Fitting a helical minibinder to an acylphosphatase

The site on this Planctomycetota acylphosphatase posed a mixed chemical problem. A loop offered exposed hydrophobic side chains alongside backbone groups in need of hydrogen bonds, and charges of both signs lay close by. A binder had to cover the greasy part without stranding the polar groups around it.

The target sequence was: MAKSPKNELRELHYKGHVQGVFFRATARNIASGLAVTGYVMNLPDGRVKLVAEGAPAELDLLERSIAQEKADSIQDVQRDTRPATGHYDTFEIRY

The starting binder, 85 residues long, was: DEERRRYERRKRELLRLFRRMTDESLEELLERALPDQAAAARRFRRLVGDRGEFLEAMADDIADSFPDEEVEAIIEAARRLIRRQ

This is the structural model for those sequences.
């Protein structure tokens, strides 16, 4: 019963009316209840960038919960998945 | 670096004002000065239990997401509402 790598890093770029709607605070609040680390930040072009590391199931919950809370704001999401780096100790808002 | 200091100053001023406002005045501020963000703010308020955490997130979101002139207008609106309390 082989299993995939335990931790991943996912980089997400959210497009839509995603700035000025408590997106980053919502993401941090959701992440605080999960075993994930990383950060979320506004980009100058109006997108929100989220980088998260954790087990795939925890990351799936993070993504689904954000999508649920911000359904009216999100128009598109681009995802890139890589092996976890181990570089993050907490989940924080960056500026 | 100057932009970061300006952001921090604005976040601090917004938070100072918000802490002086009643919940009624905050709601009026949202309706009058932040109508496009009011629903998101109410949703987030329900998500977090701590009032202080909500106020900090509100100040942060405004300071980081709005142009300088809009932030100044929000500050002035908050000051006006405080005077009427």
């Amino acid at each position: 019963m082989a299993k995939s790598p335990k931790n991943e890093l996912r980089e997400l770029h959210y497009k839509g009316h995603v700035q000025g709607v408590f997106f980053r605070a919502t993401a941090r609040n959701i992440a605080s209840g999960l075993a994930v680390t990383g950060y979320v930040m506004n980009l100058p072009d109006g997108r929100v960038k989220l980088v998260a590391e954790g087990a795939p199931a925890e990351l799936d919950l993070l993504e689904r919960s954000i999508a649920q809370e911000k359904a009216d704001s999100i128009q598109d999401v681009q995802r890139d998945t890589r092996p976890a780096t181990g570089h993050y100790d907490t989940f924080e808002i960056r500026y | 670096d100057e932009e970061r200091r300006r952001y921090e100053r604005r976040k601090r001023e917004l938070l100072r004002l918000f802490r002086r406002m009643t919940d009624e005045s905050l709601e009026e501020l949202l309706e009058r000065a932040l109508p496009d963000q009011a629903a998101a703010a109410r949703r987030f308020r329900r998500l977090v239990g701590d009032r202080g955490e909500f106020l900090e997130a509100m100040a942060d979101d405004i300071a980081d997401s709005f142009p300088d002139e809009e932030v100044e207008a929000i500050i002035e609106a908050a000051r006006r509402l405080i005077r009427r309390q």

Nothing was measured in the lab; every structure and every effect on binding was computed.

In the starting model, the binder's Ala41 and Phe44 on helix 3 and Phe54, Ala57 and Met58 on helix 4 surrounded the target's loop residue Phe22. Further along helix 4, Asp60, Asp61 and Asp64 formed salt bridges with the target's Arg24, while Asp61 and Ser65 hydrogen-bonded to the loop backbone. A script chose the mutations, all in the binder, and each design was built on and compared with the best so far, which I call the template.

The first design carried Arg43Gln and Val48Asn, and the predicted outcome was a decline in binding. Arg43, on helix 3, had formed a salt bridge with the target's Glu69. Glutamine instead hydrogen-bonded to that residue's backbone and to the target's Lys70. Loop position 48 only grazed the target's Asn29 either way. The lost charge pair seemed the likelier cause, though the mutations were not separated.

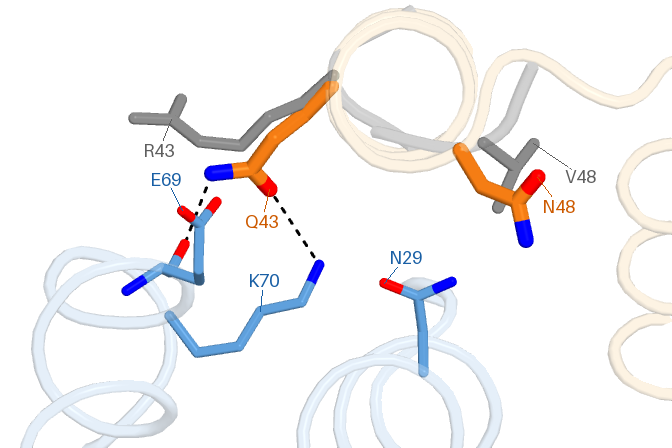
Arg43Gln and Val48Asn near target Asn29, Glu69 and Lys70, with old side chains gray, new ones orange and target residues blue. Each close-up shows one of several predicted models, with close polar atoms joined by dashes; only those that persist from model to model count as bonds in the text.

Leu47Met with Glu70Arg seemed to help predicted binding. On helix 3, Leu47 had rested against the target's Thr26 and Asn29, and the longer, more flexible methionine also reached Glu69. The binder's position 70, on helix 5, had no lasting contact with either side chain. Extra reach or a shift in overall charge might have contributed, but neither could be singled out. This design became the template.

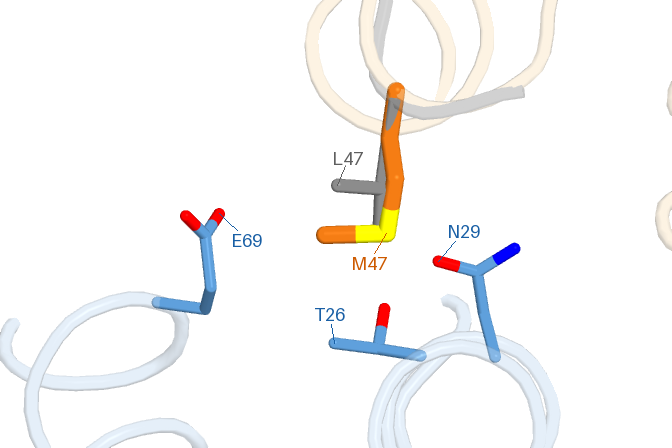
Leu47Met with target Thr26, Asn29 and Glu69.

Given Arg43Tyr, predicted binding dropped sharply. Tyrosine lay against the target's Glu69 and hydrogen-bonded to it, but the salt bridge was gone. This mutation stood alone, so it suggested that a neutral, rigid ring was a poor substitute for a flexible positive side chain beside that carboxylate.

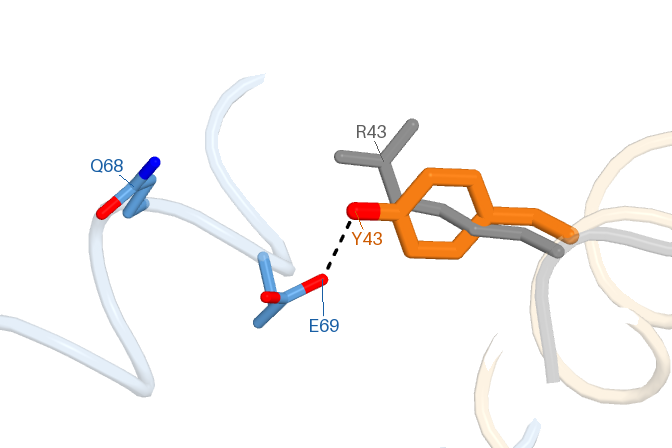
Arg43Tyr with target Gln68 and Glu69.

Another design introduced Phe44Thr, and the computed result was weaker binding. The phenylalanine had spanned the target's Phe22 and the adjoining helix at Ala25 and Thr26, whereas threonine reached only Phe22. The binder's Met47 also lost Glu69 and its Asp60 lost Tyr95, despite new contacts from Arg4 to Tyr95 and Asp61 to Phe22. A small side chain probably left this patch underfilled.

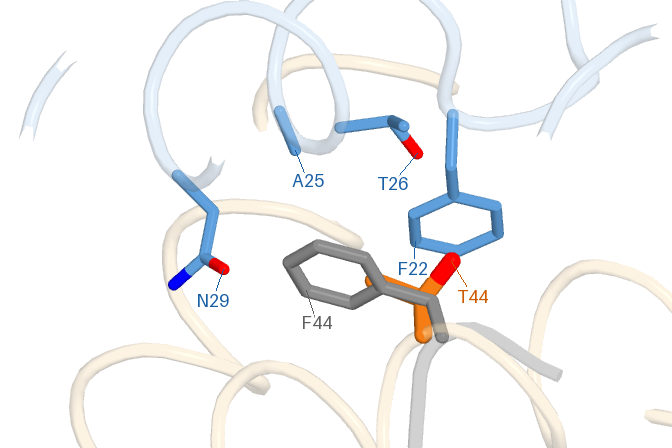
Phe44Thr with target Phe22, Ala25, Thr26 and Asn29.

Ala40Val, Phe54Pro and Asp60Pro together appeared to hurt badly in the prediction. The complex could not be modelled reliably, so there were no new contacts to read. In the template these positions had met the target's Val21, Phe22, and Arg24 and Tyr95, respectively. Proline lacks the amide hydrogen that a helix needs, and placing it twice in helix 4 plausibly disrupted that face of the binder.

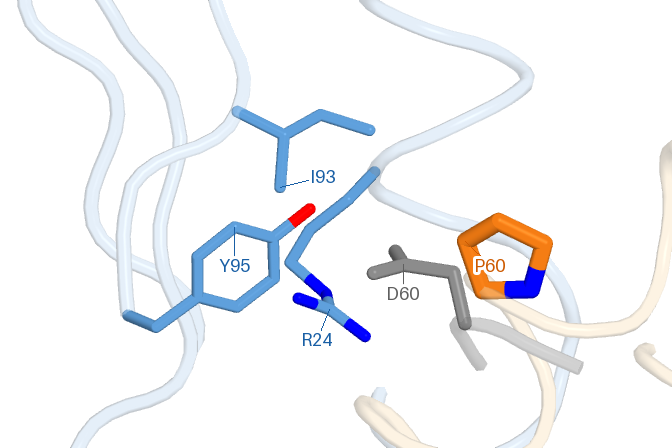
Asp60Pro, with the variant laid onto the earlier design's pose, near target Arg24, Ile93 and Tyr95.

With Gln37Arg, Met47Asn and Asp60Ser, modelled binding fell steeply. On helix 3, Arg37 settled against the target's Gly20 and hydrogen-bonded to its backbone, where glutamine had made only a glancing contact. Asn47 hydrogen-bonded to Glu69 but gave up Thr26 and Asn29. Ser60 lost the salt bridge to Arg24 and the hydrogen bond to Tyr95. The losses presumably outweighed the gains, though their shares were unknown.

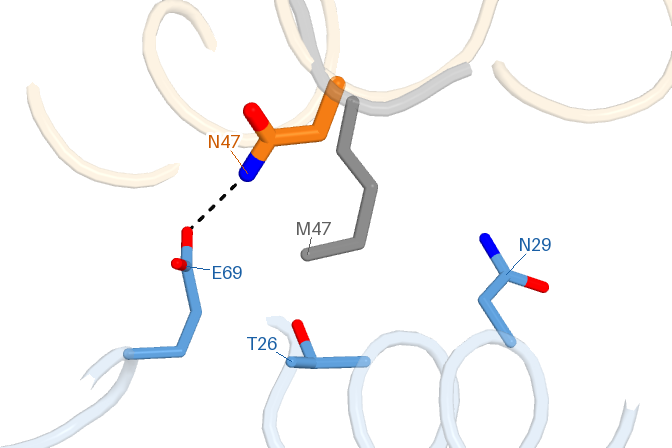
Met47Asn with target Thr26, Asn29 and Glu69.

The binder next received Phe44Gln, Ala57Met and Asp60His, and the predicted outcome was a large decline. No trustworthy arrangement of the complex emerged. The mutations removed a ring beside the target's Phe22, added bulk at another position facing it, and took away an acid paired with Arg24. Any of these could have done the damage.

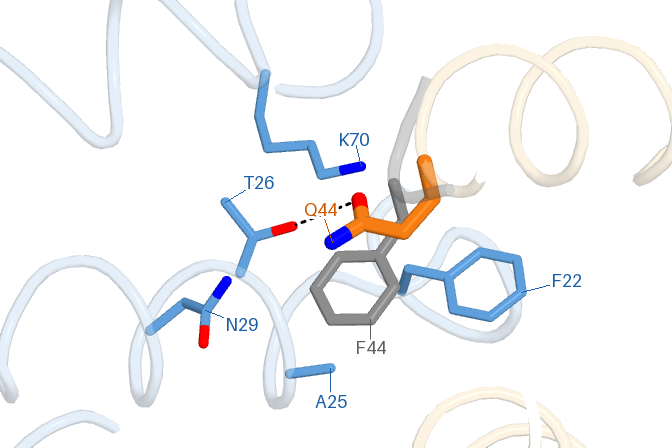
Phe44Gln with target Phe22, Ala25, Thr26, Asn29 and Lys70.

The combination of Phe44Met, Glu53Gln and Ser65Met seemed to hurt predicted binding severely. Met44 kept the target's Phe22 but not Ala25 or Thr26. Met65, on helix 4, touched Gly20 but lacked serine's hydrogen bonds to that backbone and to the target's Asn42. Position 53 stayed at the fringe of Asn29. The binder's Phe54 and Ala57 came off Phe22 while Ala40 and Asp61 moved onto it, suggesting that the whole pocket had shifted.

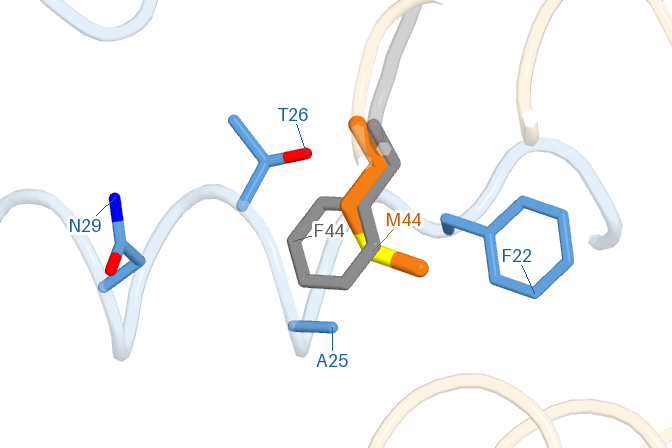
Phe44Met with target Phe22, Ala25, Thr26 and Asn29.

Given Gln37Met, predicted binding rose. Glutamine had only skimmed the target's His17 and Gly20, whereas methionine lay against Gly20 and Phe22, and the binder's Phe66 now met Gly20 too. Glycine leaves the loop backbone open to close approach, and a flexible nonpolar side chain probably covered it well while extending the enclosure of Phe22. This design became the template.

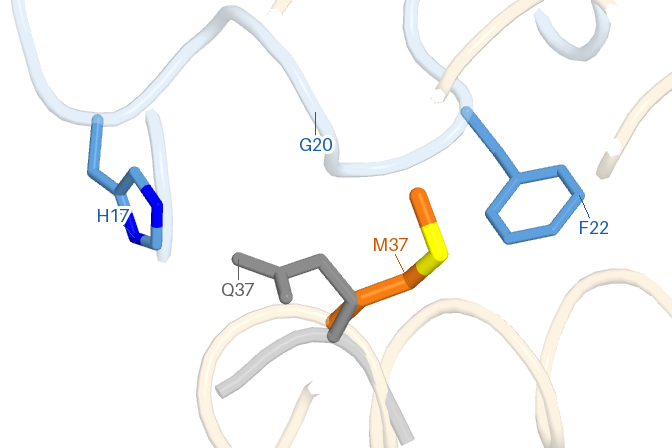
Gln37Met with target His17, Gly20 and Phe22.

A further design paired Met37Gln with Ala57Ser, and the expected outcome was a decline in binding. The restored glutamine lost the target's Phe22 and scarcely reached Gly20, while Ser57 touched Phe22 as alanine had. Undoing the previous gain could have been explanation enough, so this said little about the serine.

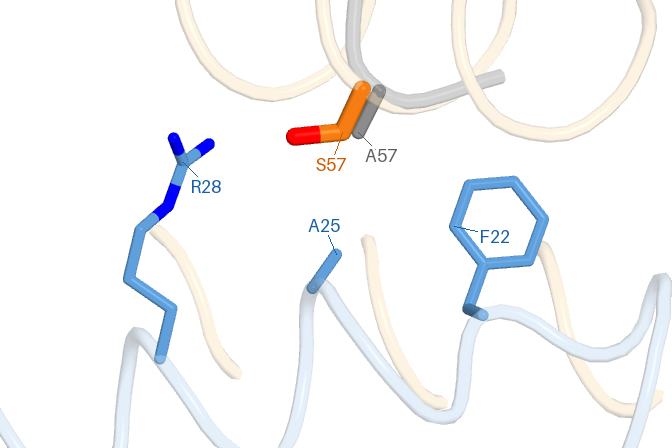
Ala57Ser with target Phe22, Ala25 and Arg28.

Phe44Tyr seemed to do essentially nothing to predicted binding. Tyrosine covered the same target residues, Phe22, Ala25 and Thr26. Set beside the threonine result, this suggested that the six-membered ring supplied the fit and that an added hydroxyl was simply tolerated. The template kept phenylalanine.

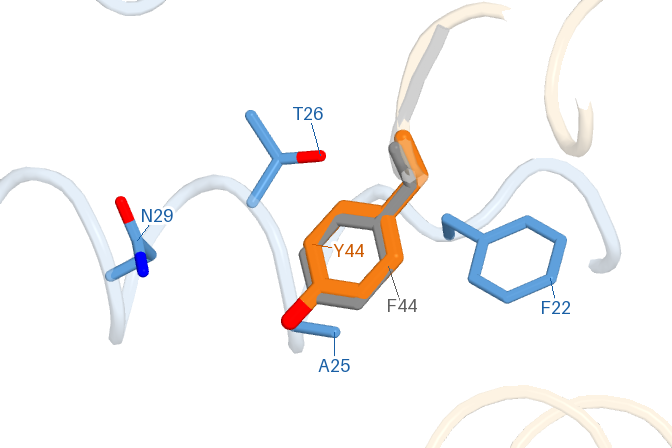
Phe44Tyr with target Phe22, Ala25, Thr26 and Asn29.

With Ala39Glu, modelled binding stayed about level. Although it sat on helix 3 next to interface residues, position 39 did not engage the target before or after, so the new charge presumably had nothing there to attract or repel. The mutation was not kept.

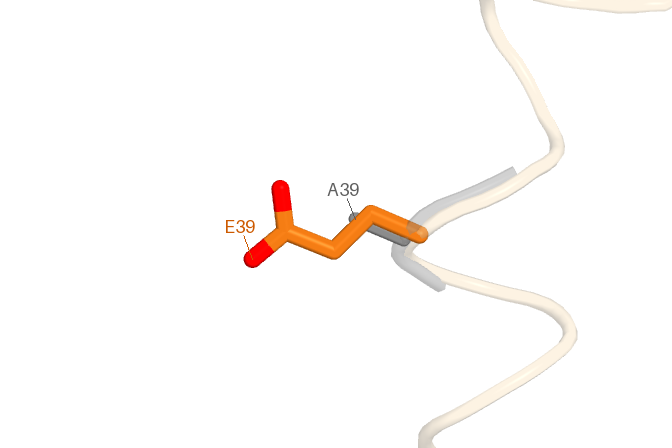
Ala39Glu, with no target residue close enough to be drawn.

Tyr7Phe, Arg43Glu and Phe44Asp were then made together, and the computed outcome was a decline. On helix 1, Phe7 retained tyrosine's contact with the target's Tyr95. Glu43 lost its bonds to Glu69 and sat near the target's Asp72, a like charge. Asp44 hydrogen-bonded to Thr26 and paired with the target's Lys70, but left Phe22 and came close to the acidic Glu69. The binder's Ala41 also lost Phe22. New hydrogen bonds from Asp36 to the target's His17 and from Arg46 to Asn29 apparently could not offset the repulsion and lost packing.

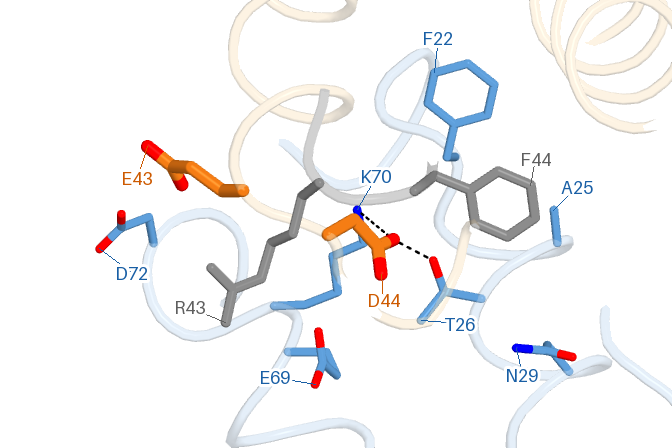
Phe44Asp and Arg43Glu with target Phe22, Ala25, Thr26, Asn29, Glu69, Lys70 and Asp72.

Asp1Ser, Tyr7Lys and Glu53Val appeared to help binding in the prediction. None of the new side chains held a contact with the target: position 1 never had, Lys7 gave up Tyr95, and Val53, on helix 4, lost a marginal approach to Asn29. However, the binder's Glu56 gained a salt bridge with the target's Arg28. Removing the nearby Glu53 may have favored that pairing, but the mutated residues' own contacts did not explain the gain. All three were carried into the new template.

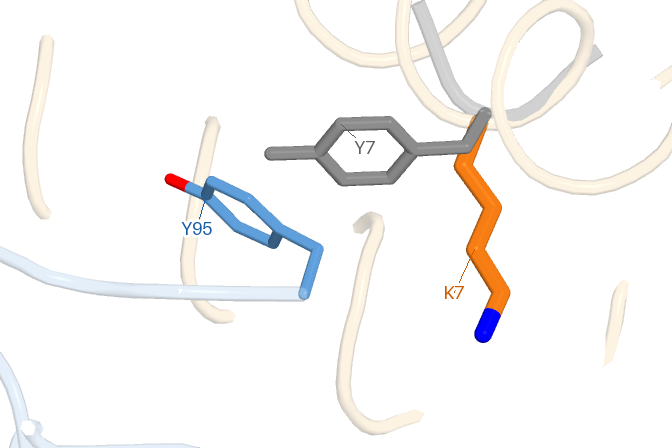
Tyr7Lys with target Tyr95.

Given Met47Gln, predicted binding held roughly steady. Methionine had lain across the target's Thr26, Asn29 and Glu69, while glutamine merely brushed the last two. Close packing here therefore looked dispensable, which cautioned against crediting the earlier Leu47Met and Glu70Arg gain to methionine's extra contact. The template was unchanged.

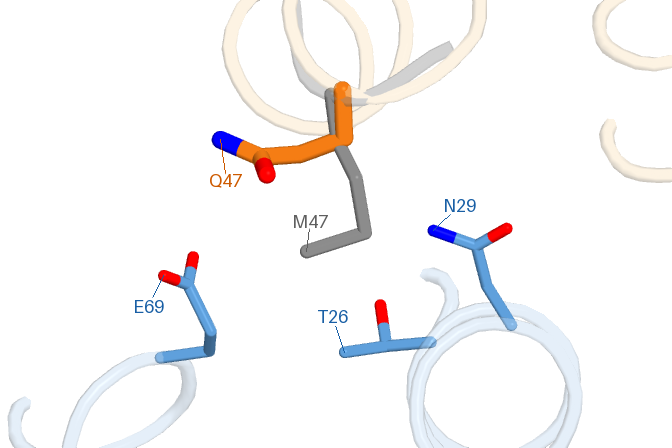
Met47Gln with target Thr26, Asn29 and Glu69.

The mutation Met58Phe was made on helix 4, and the predicted outcome was no real change. Both side chains leaned on the target's Phe22. That wall of the pocket seemed to accept either large hydrophobic residue, with no bonus for an aromatic one, and methionine stayed.

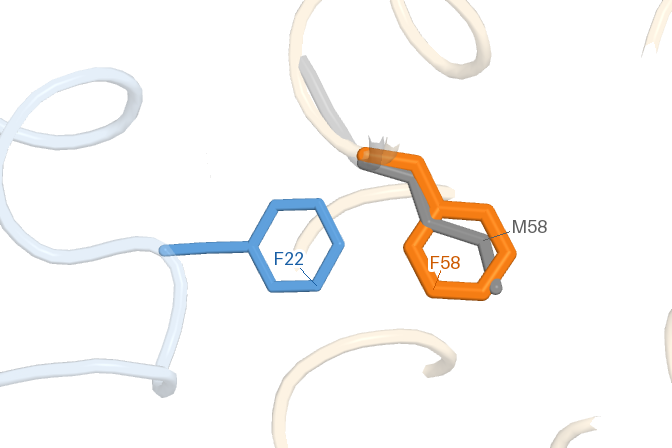
Met58Phe with target Phe22.

Asp64Ile seemed to make little difference to computed binding. Isoleucine kept the contact with the target's Tyr95 but gave up the salt bridge to Arg24 and the hydrogen bond to Asn42. The contacts did not show why this came so cheaply, though the binder's Asp60 and Asp61 may have been partners enough for the arginine. The template retained aspartate.

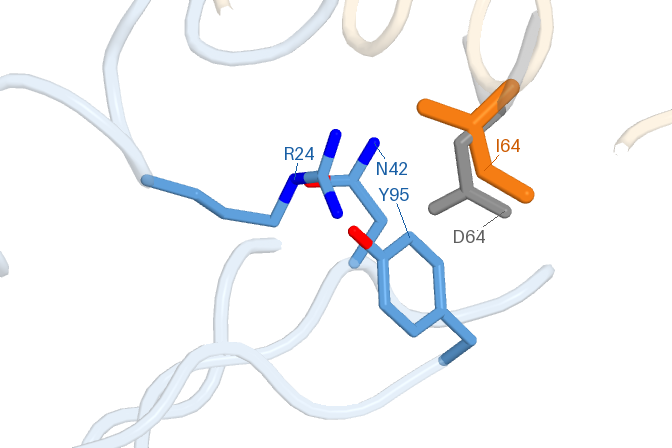
Asp64Ile with target Arg24, Asn42 and Tyr95.

With Asp36Gly, Ala40Ile and Phe44Gln, all on helix 3, predicted binding dropped a long way. Gly36 lost aspartate's faint contacts with the target loop, and Ile40 added Phe22 to its contact with Val21. Gln44 held Phe22 but not Ala25 or Thr26. The binder's Met47 came away from Thr26 and Asn29, and the salt bridge from Glu56 to the target's Arg28 disappeared. Losing the ring was a likely contributor, although glycine may also have loosened the helix.

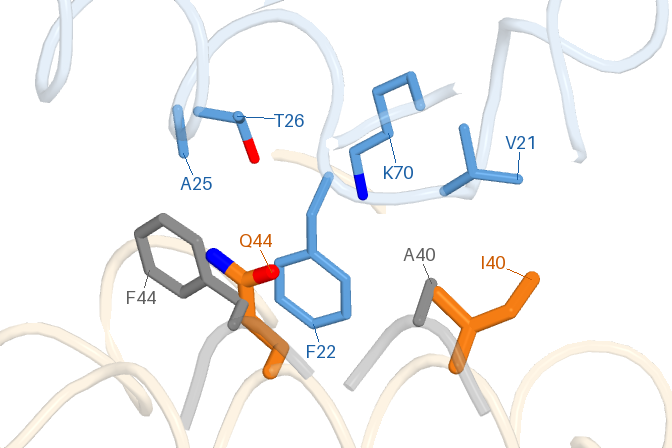
Phe44Gln and Ala40Ile with target Val21, Phe22, Ala25, Thr26 and Lys70.

Ala40Val was also combined with Phe44Trp, and the modelled outcome was weaker binding. Val40 touched the target's Phe22 as well as Val21. Trp44 met Phe22, Ala25 and Asn29 and hydrogen-bonded to Thr26, but the binder's Met47 lost Thr26 and Asn29, and Arg43 lost its hydrogen bond to the Glu69 backbone. The larger ring may have crowded out its neighbours, though the valine could have shared the blame.

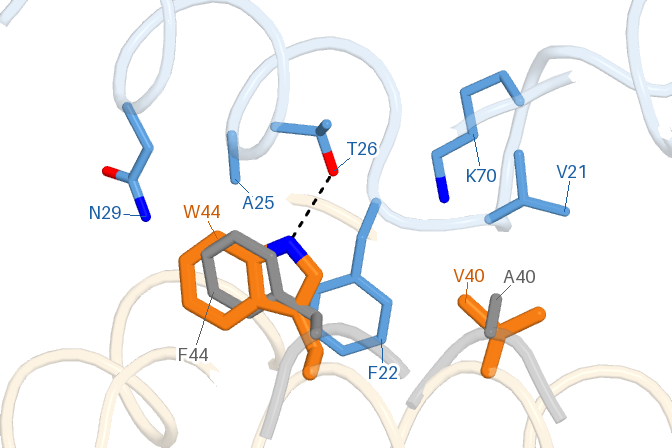
Phe44Trp and Ala40Val with target Val21, Phe22, Ala25, Thr26, Asn29 and Lys70.

The best design overall carried Asp1Ser, Tyr7Lys, Gln37Met, Leu47Met, Glu53Val and Glu70Arg. It was predicted to bind far better than the starting binder, and its interface was modelled with confidence.

Its sequence was: SEERRRKERRKRELLRLFRRMTDESLEELLERALPDMAAAARRFRRMVGDRGVFLEAMADDIADSFPDERVEAIIEAARRLIRRQ

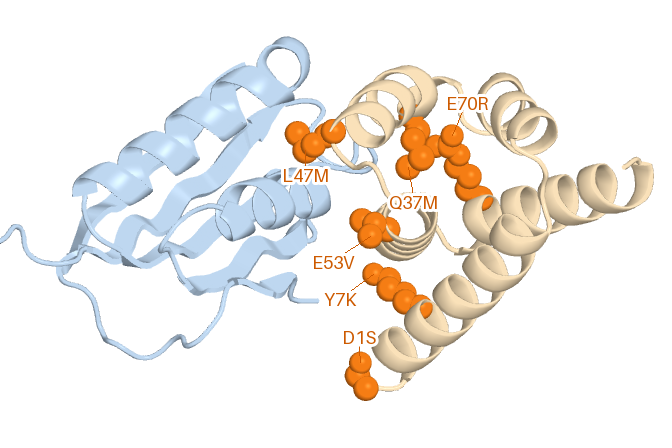
The whole final complex, with the target pale blue, the binder pale orange and side chains that differ from the start as orange spheres.

The predictions favored a snug hydrophobic enclosure for the target's Phe22, built from the binder's positions 37, 41, 44, 54, 57 and 58. Methionine at 37, which also covered the target's Gly20, was the only gain traced to a single mutation. Position 44 did best with phenylalanine or tyrosine bridging Phe22, Ala25 and Thr26, and 58 accepted methionine or phenylalanine.

Around that core, the models favored matched charges, most clearly the binder's Arg43 opposite the target's Glu69. The best design also set Glu56 against the target's Arg28, Asp60 and Asp61 against Arg24, and Asp61 and Ser65 against the loop backbone. Every design that replaced Asp60 or Ser65 fared much worse, though always alongside other mutations, and Asp61 was never varied. Binder positions 39, 47 and 64 showed more latitude.

The predictions argued against losing the positive charge at 43 or shrinking the ring at 44. Less directly, they argued against acids at either position, tryptophan at 44, larger residues at 40 and prolines in helix 4. New hydrogen bonds repeatedly failed to rescue designs that had given up the Glu69 salt bridge or the fit around the target's Phe22.